# Side-chain changes in a minibinder against a Rhodospirillales protein

The target is a low-complexity protein from the bacterial order Rhodospirillales, and the sequence used may represent just one of its domains. The binder is a helical minibinder of 65 residues.

Target sequence: MMPIQKLDHILKGHAKWLKGDRDGVRAILDHADLSGADLRERDLRSISLREADLSQADLRGANLTDCNLSGADLRGANLDRAVLQQADISHADLRGAFLEGADLDGADIWRSNLFSAVISPAKLHRVLGCVDPKTH

Starting binder sequence: SLEKVLDKFGVSDEDKQLIISILNVGVKKYGSSKDDKRQILRQVLPVVLGKQLTVEQIEKIVSEV

Computed backbone of the complex, before any changes:
């Protein structure tokens, strides 16, 4: 897993970027090893995590609005209370992930693997029934 | 048909209607090709039936649709 001090440094730059500070740098963590990472309550809006390893990560309460998680490994990740509005979670591995408490409004879960995921049929119905964005 | 395949695996009428309802919504969003329906079912069937059927049984249903 990426050292916690390195991750914290990257996320501080990302927070500045979200505010529009000149010193801000958008976090691009594509392919990063974040397995088991503690990301609770973090502001991760618009972050890129394409094909990242987030297996067993704790994402409770994280703000992942507009993030790119396409192809990410989210096996066993805890997404309770996470905000994933408009997130790209297409092709992600969600086996065993905790999704029932997540806000998935507008999220793209096309071709994700939901085996053993903790999600109700009613919630899945809602995610699939939401119209937009049409990027398939 | 999907209903006949689900009957082979002992799926209740309630679960069949739930699966069909979710499939219809998914088809509207992602497309109605045979491959599209199979991909939607790979997501729907584990959520509805994952506590009563194995991974192998669910993939067999998908292959027979």
């Amino acid at each position: 897993m990426m050292p916690i001090q390195k991750l914290d440094h990257i996320l501080k730059g990302h927070a500045k970027w979200l505010k529009g500070d000149r010193d801000g740098v958008r976090a691009i963590l594509d392919h990063a090893d974040l397995s088991g990472a503690d990301l609770r309550e973090r502001d991760l809006r618009s972050i890129s995590l394409r094909e990242a390893d987030l297996s067993q990560a704790d994402l409770r309460g994280a703000n992942l609005t507009d993030c790119n998680l396409s192809g990410a490994d989210l096996r066993g990740a805890n997404l309770d209370r996470a905000v994933l509005q408009q997130a790209d979670i297409s092709h992600a591995d969600l086996r065993g992930a905790f999704l029932e408490g997540a806000d998935l409004d507008g999220a793209d879960i096309w071709r994700s693997n939901l085996f053993s995921a903790v999600i109700s049929p009613a919630k899945l119905h809602r995610v699939l029934g939401c119209v937009d964005p049409k990027t398939h | 048909s999907l209903e006949k395949v689900l009957d082979k695996f002992g799926v209740s009428d309630e679960d069949k209607q739930l699966i069909i309802s979710i499939l219809n919504v998914g088809v509207k969003k992602y497309g109605s090709s045979k491959d599209d329906k199979r991909q939607i079912l790979r997501q729907v069937l584990p959520v509805v039936l994952g506590k009563q059927l194995t991974v192998e049984q669910i993939e067999k249903i998908v292959s027979e649709v």

The site lies near the target's C-terminus, where loops bearing Trp110, Arg111, Leu114 and Phe115 adjoin a helical stretch bearing Pro121, Leu124, His125 and Leu128. The binder meets it with its second, third and fourth helices. Below, residues numbered up to 65 are the binder's, and higher numbers are the target's.

All structures and binding outcomes here are computational estimates, and none has been measured. Each round alters the working design, meaning the best so far, and is judged against it.

1. The first round puts arginine in place of Lys29, asparagine in place of Tyr30 and isoleucine in place of Thr54. Lys29 hydrogen-bonds to the target backbone at Val127 and Cys130 and rests on Leu128; Tyr30 lies against Trp110, Leu128 and His136; Thr54 grazes Phe115. What the combination does to predicted binding is weaken it, and it is dropped. No reliable pose emerges. Losing the tyrosine ring may matter, but the changes are not separated.

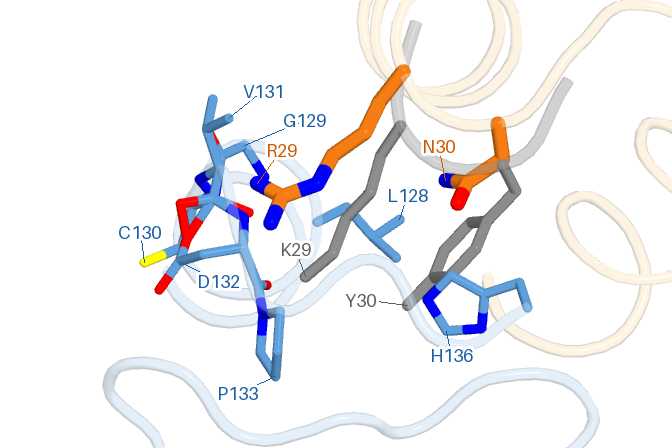
Arginine for Lys29 and asparagine for Tyr30, overlaid on the earlier pose near Leu128 and His136, with old side chains gray, new ones orange and target residues blue. Dashes in these pictures mark polar contacts in a single prediction; the text goes by what most predictions agree on, which may be fewer bonds.

2. Arginine in place of Lys29, which bonds to the Val127 and Cys130 backbone, is now tried alone. Predicted affinity improves, and this becomes the working design. Arg29 bonds to the backbone of Ala107 and Val127, while Gln43 gains a bond to that of Arg111. The broad guanidinium group probably bridges backbone carbonyls better than lysine's amine. This also points to the other changes as the trouble in round 1.

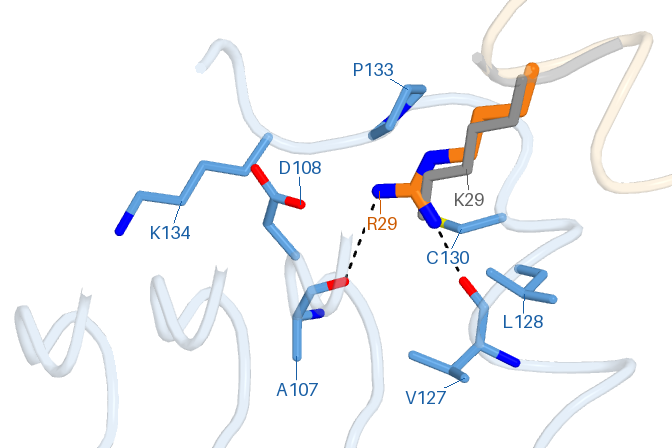
Arginine for Lys29, with the target's Ala107, Val127 and Cys130.

3. Leucine goes in place of Val44, a third-helix residue that packs against the target's Leu124. In the working design, this shifts predicted binding very unfavorably and is discarded. The complex cannot be placed with confidence. Leucine is longer and branches farther from the backbone, so it may not fit the space valine fills.

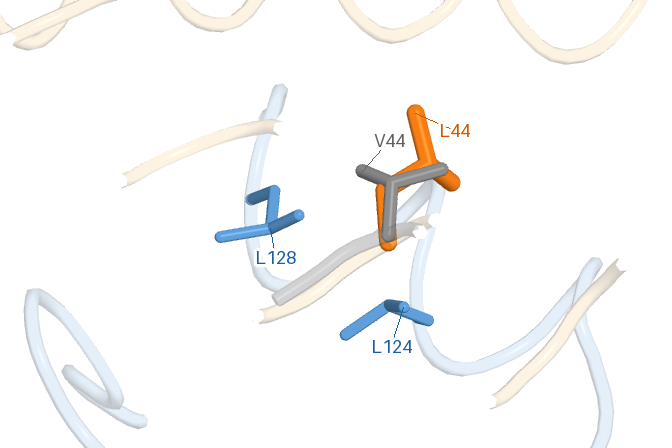
Leucine for Val44, beside the target's Leu124 and Leu128.

4. Lysine returns in place of Arg29, which bonds to the Ala107 and Val127 backbone, and tryptophan goes in place of Gly50, which has no steady target contact. The variant shows a large predicted loss of affinity and is dropped. It has no dependable pose. Since the starting design docks with lysine, the likelier cause is the bulky ring where glycine had no side chain.

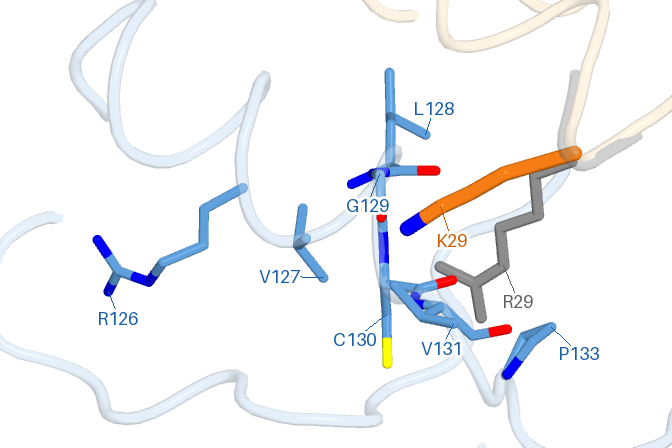
Lysine for Arg29, overlaid on the earlier pose near the target's Val127 and Cys130.

5. This round places leucine at Arg29, methionine at Tyr30 and tryptophan at Pro46. The old residues respectively bond to the target backbone, cover Trp110, Leu128 and His136, and rest on Phe115. When introduced together, the changes severely impair predicted binding and are not kept. The pose is uncertain. Leucine cannot make arginine's side-chain hydrogen bonds, though any of the changes could contribute.

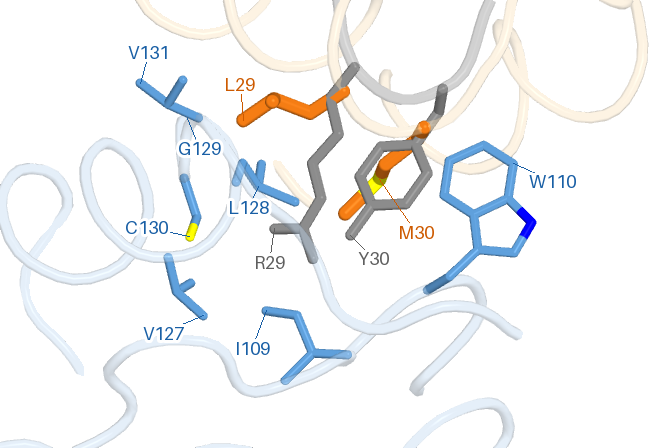
Leucine for Arg29 and methionine for Tyr30, overlaid on the earlier pose near the target's Trp110, Val127 and Leu128.

6. Glutamate goes in place of Ser21, alanine in place of Val25 and glutamate in place of Val55. Ser21 hydrogen-bonds to the target's His125, Val25 packs on His125 and Gly129, and Val55 on Phe115. What this set does to modelled binding is strengthen it, and all three changes are carried forward. Glu21 and Ala25 only brush the target's helix, and Glu55 still lies against Phe115. These contacts do not explain the gain, and no single change can be credited.

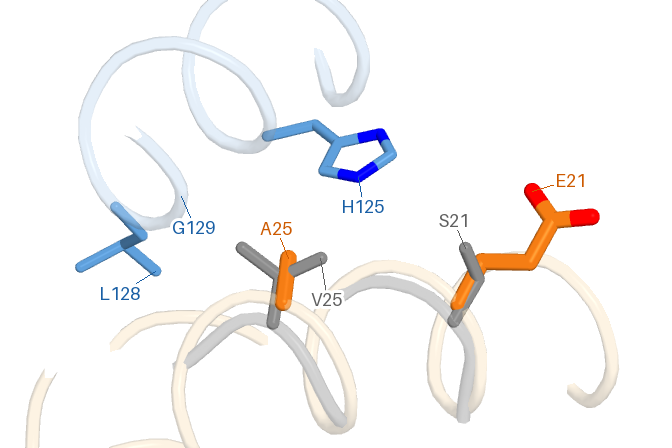
Alanine for Val25 and glutamate for Ser21, facing the target's His125, Leu128 and Gly129.

7. Next come isoleucine in place of Val44, phenylalanine in place of Leu53 and leucine in place of Glu55. Val44 sits against the target's Leu124, Leu53 skims Phe115, and Glu55 packs on that ring. Predicted affinity is essentially unchanged, so the working design stands. Ile44 lightly touches Leu124 and Leu128, Phe53 has no lasting contact, and Leu55 keeps Phe115. Arg29 bonds to the Ala107 backbone and Tyr30 to Asp108. Isoleucine may be tolerated at 44, where leucine is not, because it shares valine's branching.

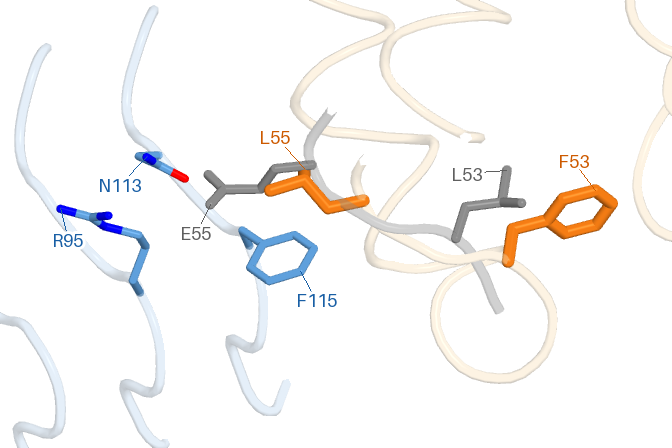
Leucine for Glu55 and phenylalanine for Leu53, near the target's Arg95, Asn113 and Phe115.

8. Tryptophan goes in place of Ile22, which contacts the target's Pro121 and His125, and serine in place of Val47, which nestles among Leu114, Ile119, Pro121 and Leu124. In the working design, the pair shifts predicted binding sharply for the worse and is rejected. No trustworthy pose results. Crowding at 22 and lost hydrophobic packing at 47 are both plausible causes.

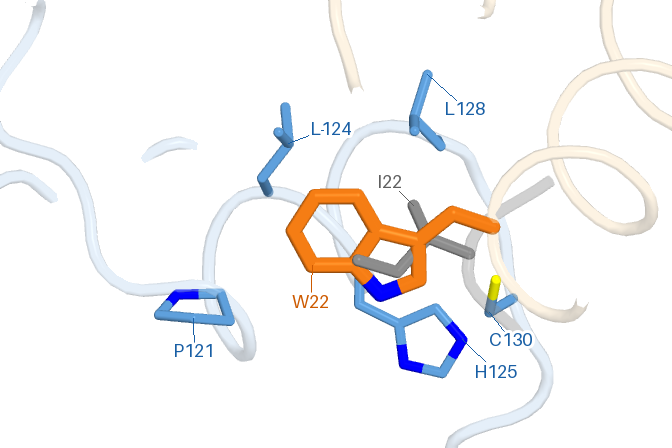
Tryptophan for Ile22, with the target's Pro121, Leu124 and His125.

9. Histidine is tried in place of Pro46, which rests on the target's Phe115. The variant is predicted to bind about equally well and is not adopted. His46 packs on Leu114 and Phe115 and hydrogen-bonds to their backbone, while Asp36 comes against Trp110. The new bonds may only repay the cost of taking polar groups out of water.

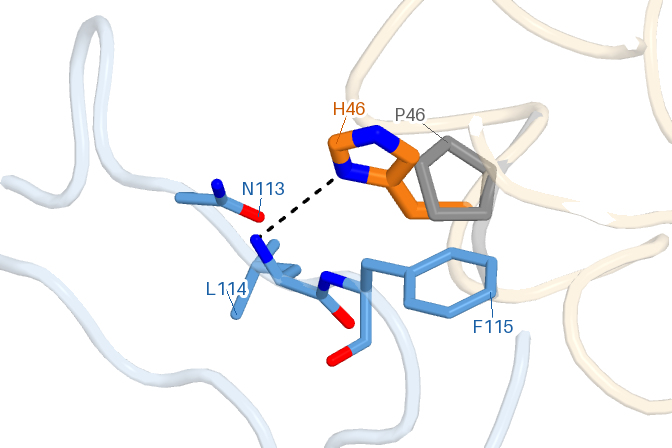
Histidine for Pro46, beside the target's Asn113, Leu114 and Phe115.

10. Glutamate goes in place of Arg29, which in the current design bonds to the Val127 and Cys130 backbone, and asparagine in place of Glu55, the neighbor of Phe115. Once introduced, they greatly impair predicted binding and are discarded. The pose is unresolved. A carboxylate cannot donate hydrogen bonds to backbone carbonyls, making position 29 the likelier cause, though it is not isolated.

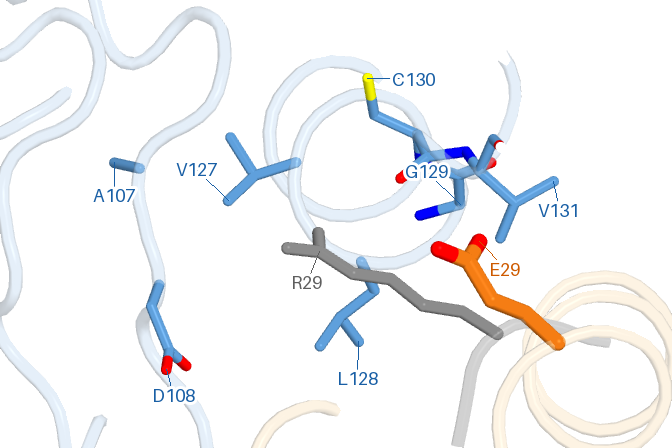
Glutamate for Arg29, overlaid on the earlier pose near the target's Ala107, Asp108, Val127 and Cys130.

11. Tryptophan goes in place of Asp36, a third-helix residue at the fringe of the target's Trp110. What this does to computed binding is weaken it greatly, so aspartate stays. No convincing pose is found. The slight original contact does not explain so large an effect, though the ring may obstruct the approach to Trp110.

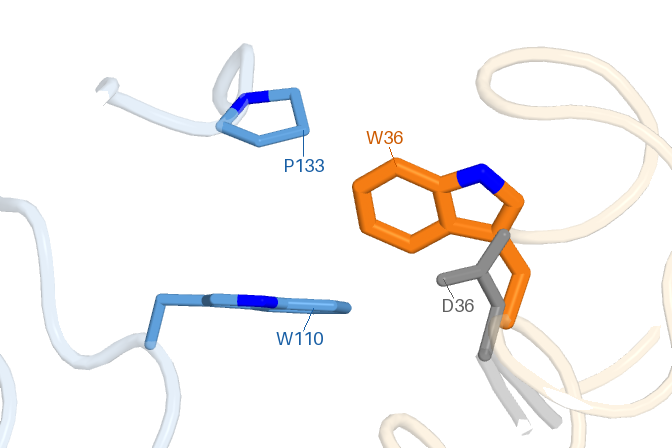
Tryptophan for Asp36, near the target's Trp110 and Pro133.

12. This round has valine in place of Ile22, which meets the target's Pro121 and His125, and tryptophan in place of Tyr30, which meets Trp110 and Leu128. Predicted affinity is much reduced, and neither is kept. The binder takes no well-defined position. Valine may underfill one contact, or tryptophan overfill the other.

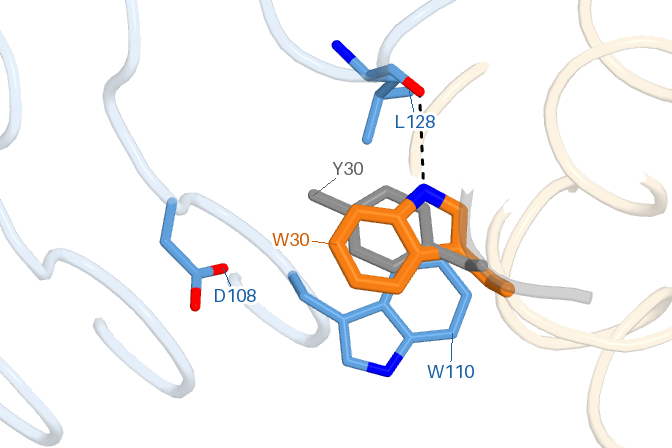
Tryptophan for Tyr30, with the target's Asp108, Trp110 and Leu128.

13. Lysine in place of Arg29 is now tested alone; the arginine bonds to the Val127 and Cys130 backbone and packs on Cys130. In the working design, the change shifts predicted binding unfavorably, and arginine remains. Lys29 keeps those bonds and leans on Leu128 instead. Such similar contacts do not explain the loss, but it agrees with round 2 in favoring guanidinium here.

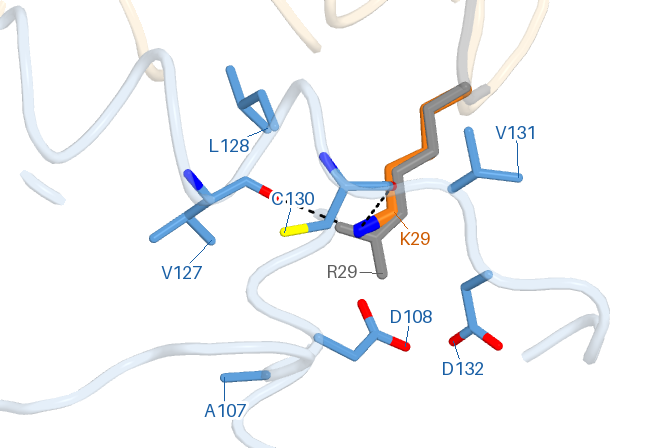
Lysine for Arg29, near the target's Val127, Leu128 and Cys130.

14. Phenylalanine goes in place of Ile22, the second-helix residue against the target's Pro121 and His125. The variant shows a steep predicted loss of affinity and is set aside. Its pose is unreliable. Because this change stands alone, it suggests that a rigid aromatic ring fits poorly against the target's helix, which may also bear on round 8.

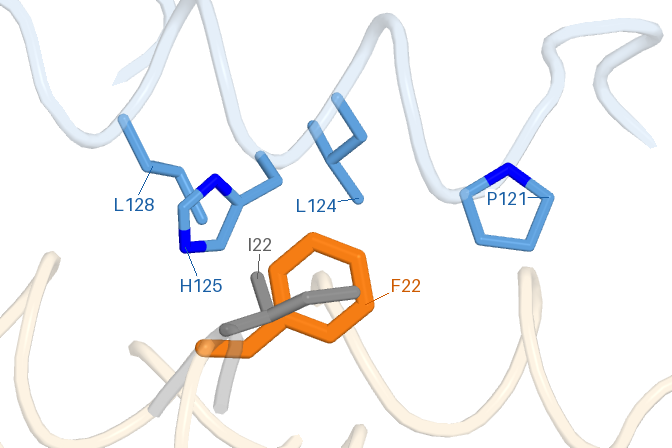
Phenylalanine for Ile22, facing the target's Pro121, Leu124, His125 and Leu128.

15. Valine goes in place of Ile22, glutamate in place of Gln43 and aspartate in place of Glu55. Ile22 contacts Pro121 and His125, and Glu55 contacts Phe115. Gln43 hydrogen-bonds to the backbone of Ile109, Arg111 and Ser112 and to the Ser112 side chain, and packs on Trp110, Arg111 and Leu114. When introduced, the changes badly impair predicted binding and are dropped. No credible pose remains. Burying a charge at 43 could be costly, but Val22, shared with round 12, is also suspect.

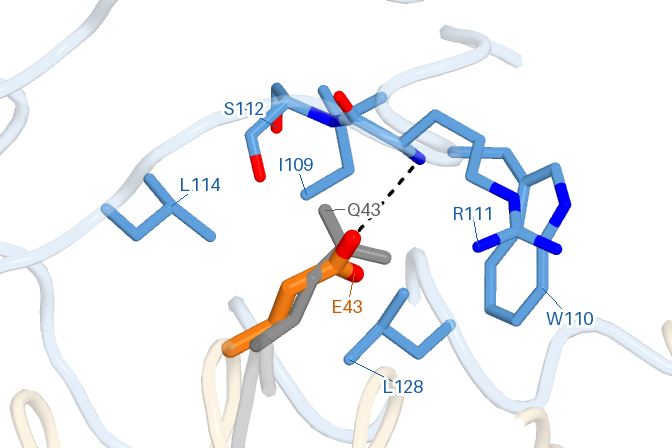
Glutamate for Gln43, among the target's Ile109, Trp110, Arg111 and Ser112.

16. Methionine goes in place of Gly26, threonine in place of Gln39 and methionine in place of Leu53. Gly26 and Leu53 just reach the target's Leu128 and Phe115 respectively, while Gln39 lies along Trp110 and Arg111. What the set does to predicted binding is weaken it markedly, and it is not retained. The docking is uncertain. Methionine may lack room at 26, or threonine may be too short at 39.

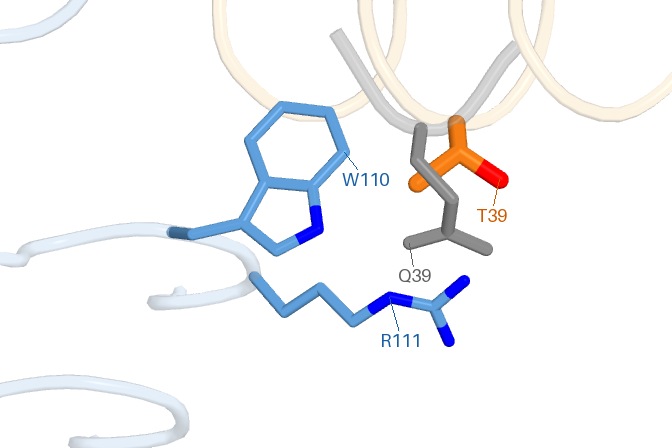
Threonine for Gln39, beside the target's Trp110 and Arg111.

17. Isoleucine goes in place of Gln43, with its hydrogen bonds to the target loop from Ile109 to Ser112, and tyrosine in place of Leu53, at the edge of Phe115. Predicted affinity is greatly improved, and this becomes the working design. Ile43 packs on Ile109, Trp110 and Leu124, whereas Tyr53 only skims Phe115. Ile22 now reaches Leu124, Ala25 settles on Leu128, and Arg29 bonds to the Ala107 backbone. Close hydrophobic packing at 43 plausibly outweighs glutamine's bonds, although neither change is tested alone.

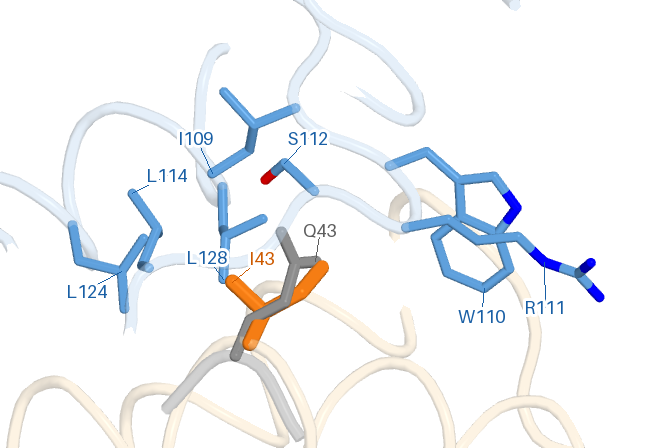
Isoleucine for Gln43, with the target's Ile109, Trp110 and Leu124.

18. Leucine goes in place of both Ile22, which packs on the target's Pro121, Leu124 and His125, and Val65, a terminal residue without steady target contact. In the working design, the pair leaves predicted binding about where it was and is not adopted. Leu22 trades Pro121 for Leu128, and Leu65 remains unengaged. Ile40 and Ile43 lose Trp110, and Val44 loses Leu124. An aliphatic side chain of isoleucine's size seems acceptable at 22, despite the rearrangement.

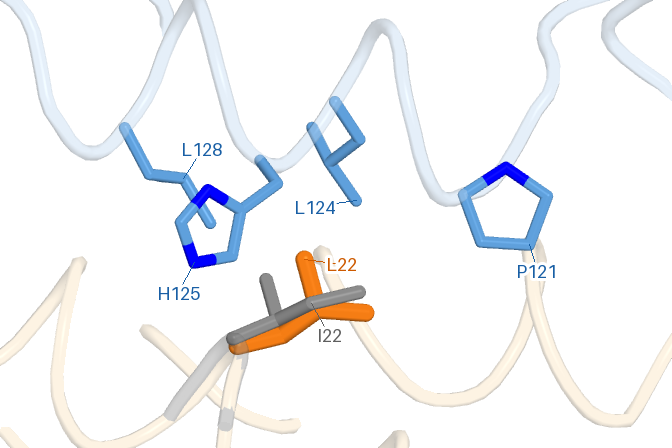
Leucine for Ile22, near the target's Pro121, Leu124, His125 and Leu128.

19. Tryptophan goes in place of Ile43, which sits against the target's Ile109, Trp110 and Leu124. The variant shows a large predicted loss of affinity, and isoleucine stays. Trp43 packs on Ile109, Trp110, Leu114 and Leu128 and bonds to the Ser112 backbone. Arg29 gains Leu128 and Val47 gains Ser120, but Ile40 loses Trp110, Val44 loses Leu124 and Val47 loses Leu114. The large ring probably makes its own contacts by pushing neighboring residues off the target.

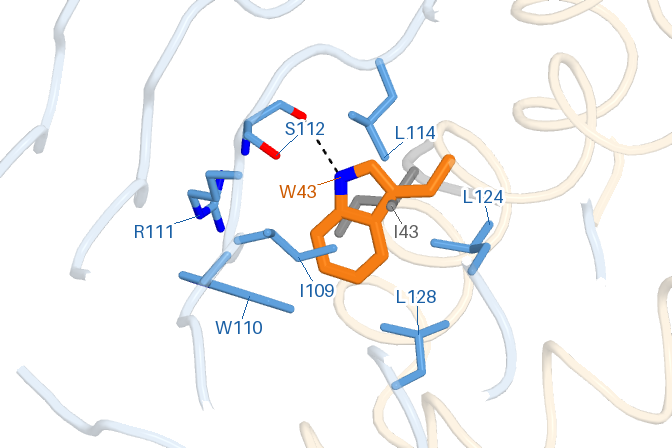
Tryptophan for Ile43, among the target's Ile109, Trp110, Ser112, Leu114 and Leu128.

The best design overall is that of round 17, which carries Glu21, Ala25, Arg29, Ile43, Tyr53 and Glu55. It is predicted to bind far better than the starting design, and its interface is modelled with confidence.

Final binder sequence: SLEKVLDKFGVSDEDKQLIIEILNAGVKRYGSSKDDKRQILRIVLPVVLGKQYTEEQIEKIVSEV

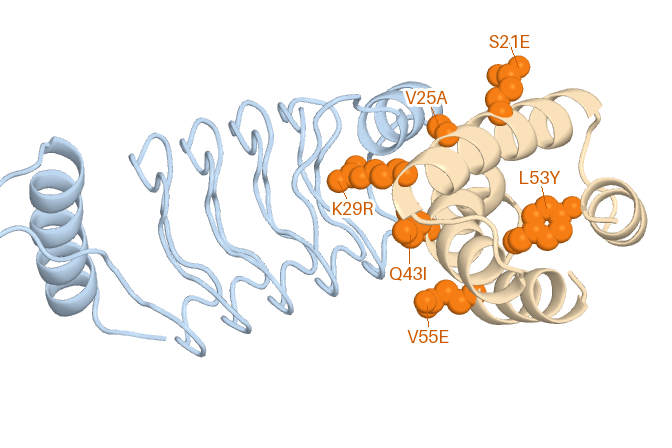
The final complex, with the target pale blue, the binder pale orange and side chains that differ from the start as orange spheres.

Against this target, the predictions favor a closely fitted aliphatic center. Binder position 43 does best with isoleucine against Ile109, Trp110 and Leu124, at least alongside Tyr53. Position 22 suits isoleucine or leucine against the target's helix, and position 44 suits valine or isoleucine beside Leu124. Val47, among Leu114, Ile119, Pro121 and Leu124, appears worth preserving, though it is never changed alone.

Around this center, the predictions prefer arginine at 29 for bonding to exposed target backbone. Tyr30, which covers Trp110 and Leu128 and bonds to Asp108, and Gln39, along Trp110 and Arg111, are replaced only in combinations that fare worse. The contacts with Phe115 are more permissive, accepting proline or histidine at 46 and valine, glutamate or leucine at 55. The clearest thing to avoid is excess or misplaced bulk: phenylalanine at 22, leucine at 44 and tryptophan at 36 or 43 each sharply lower predicted binding on their own.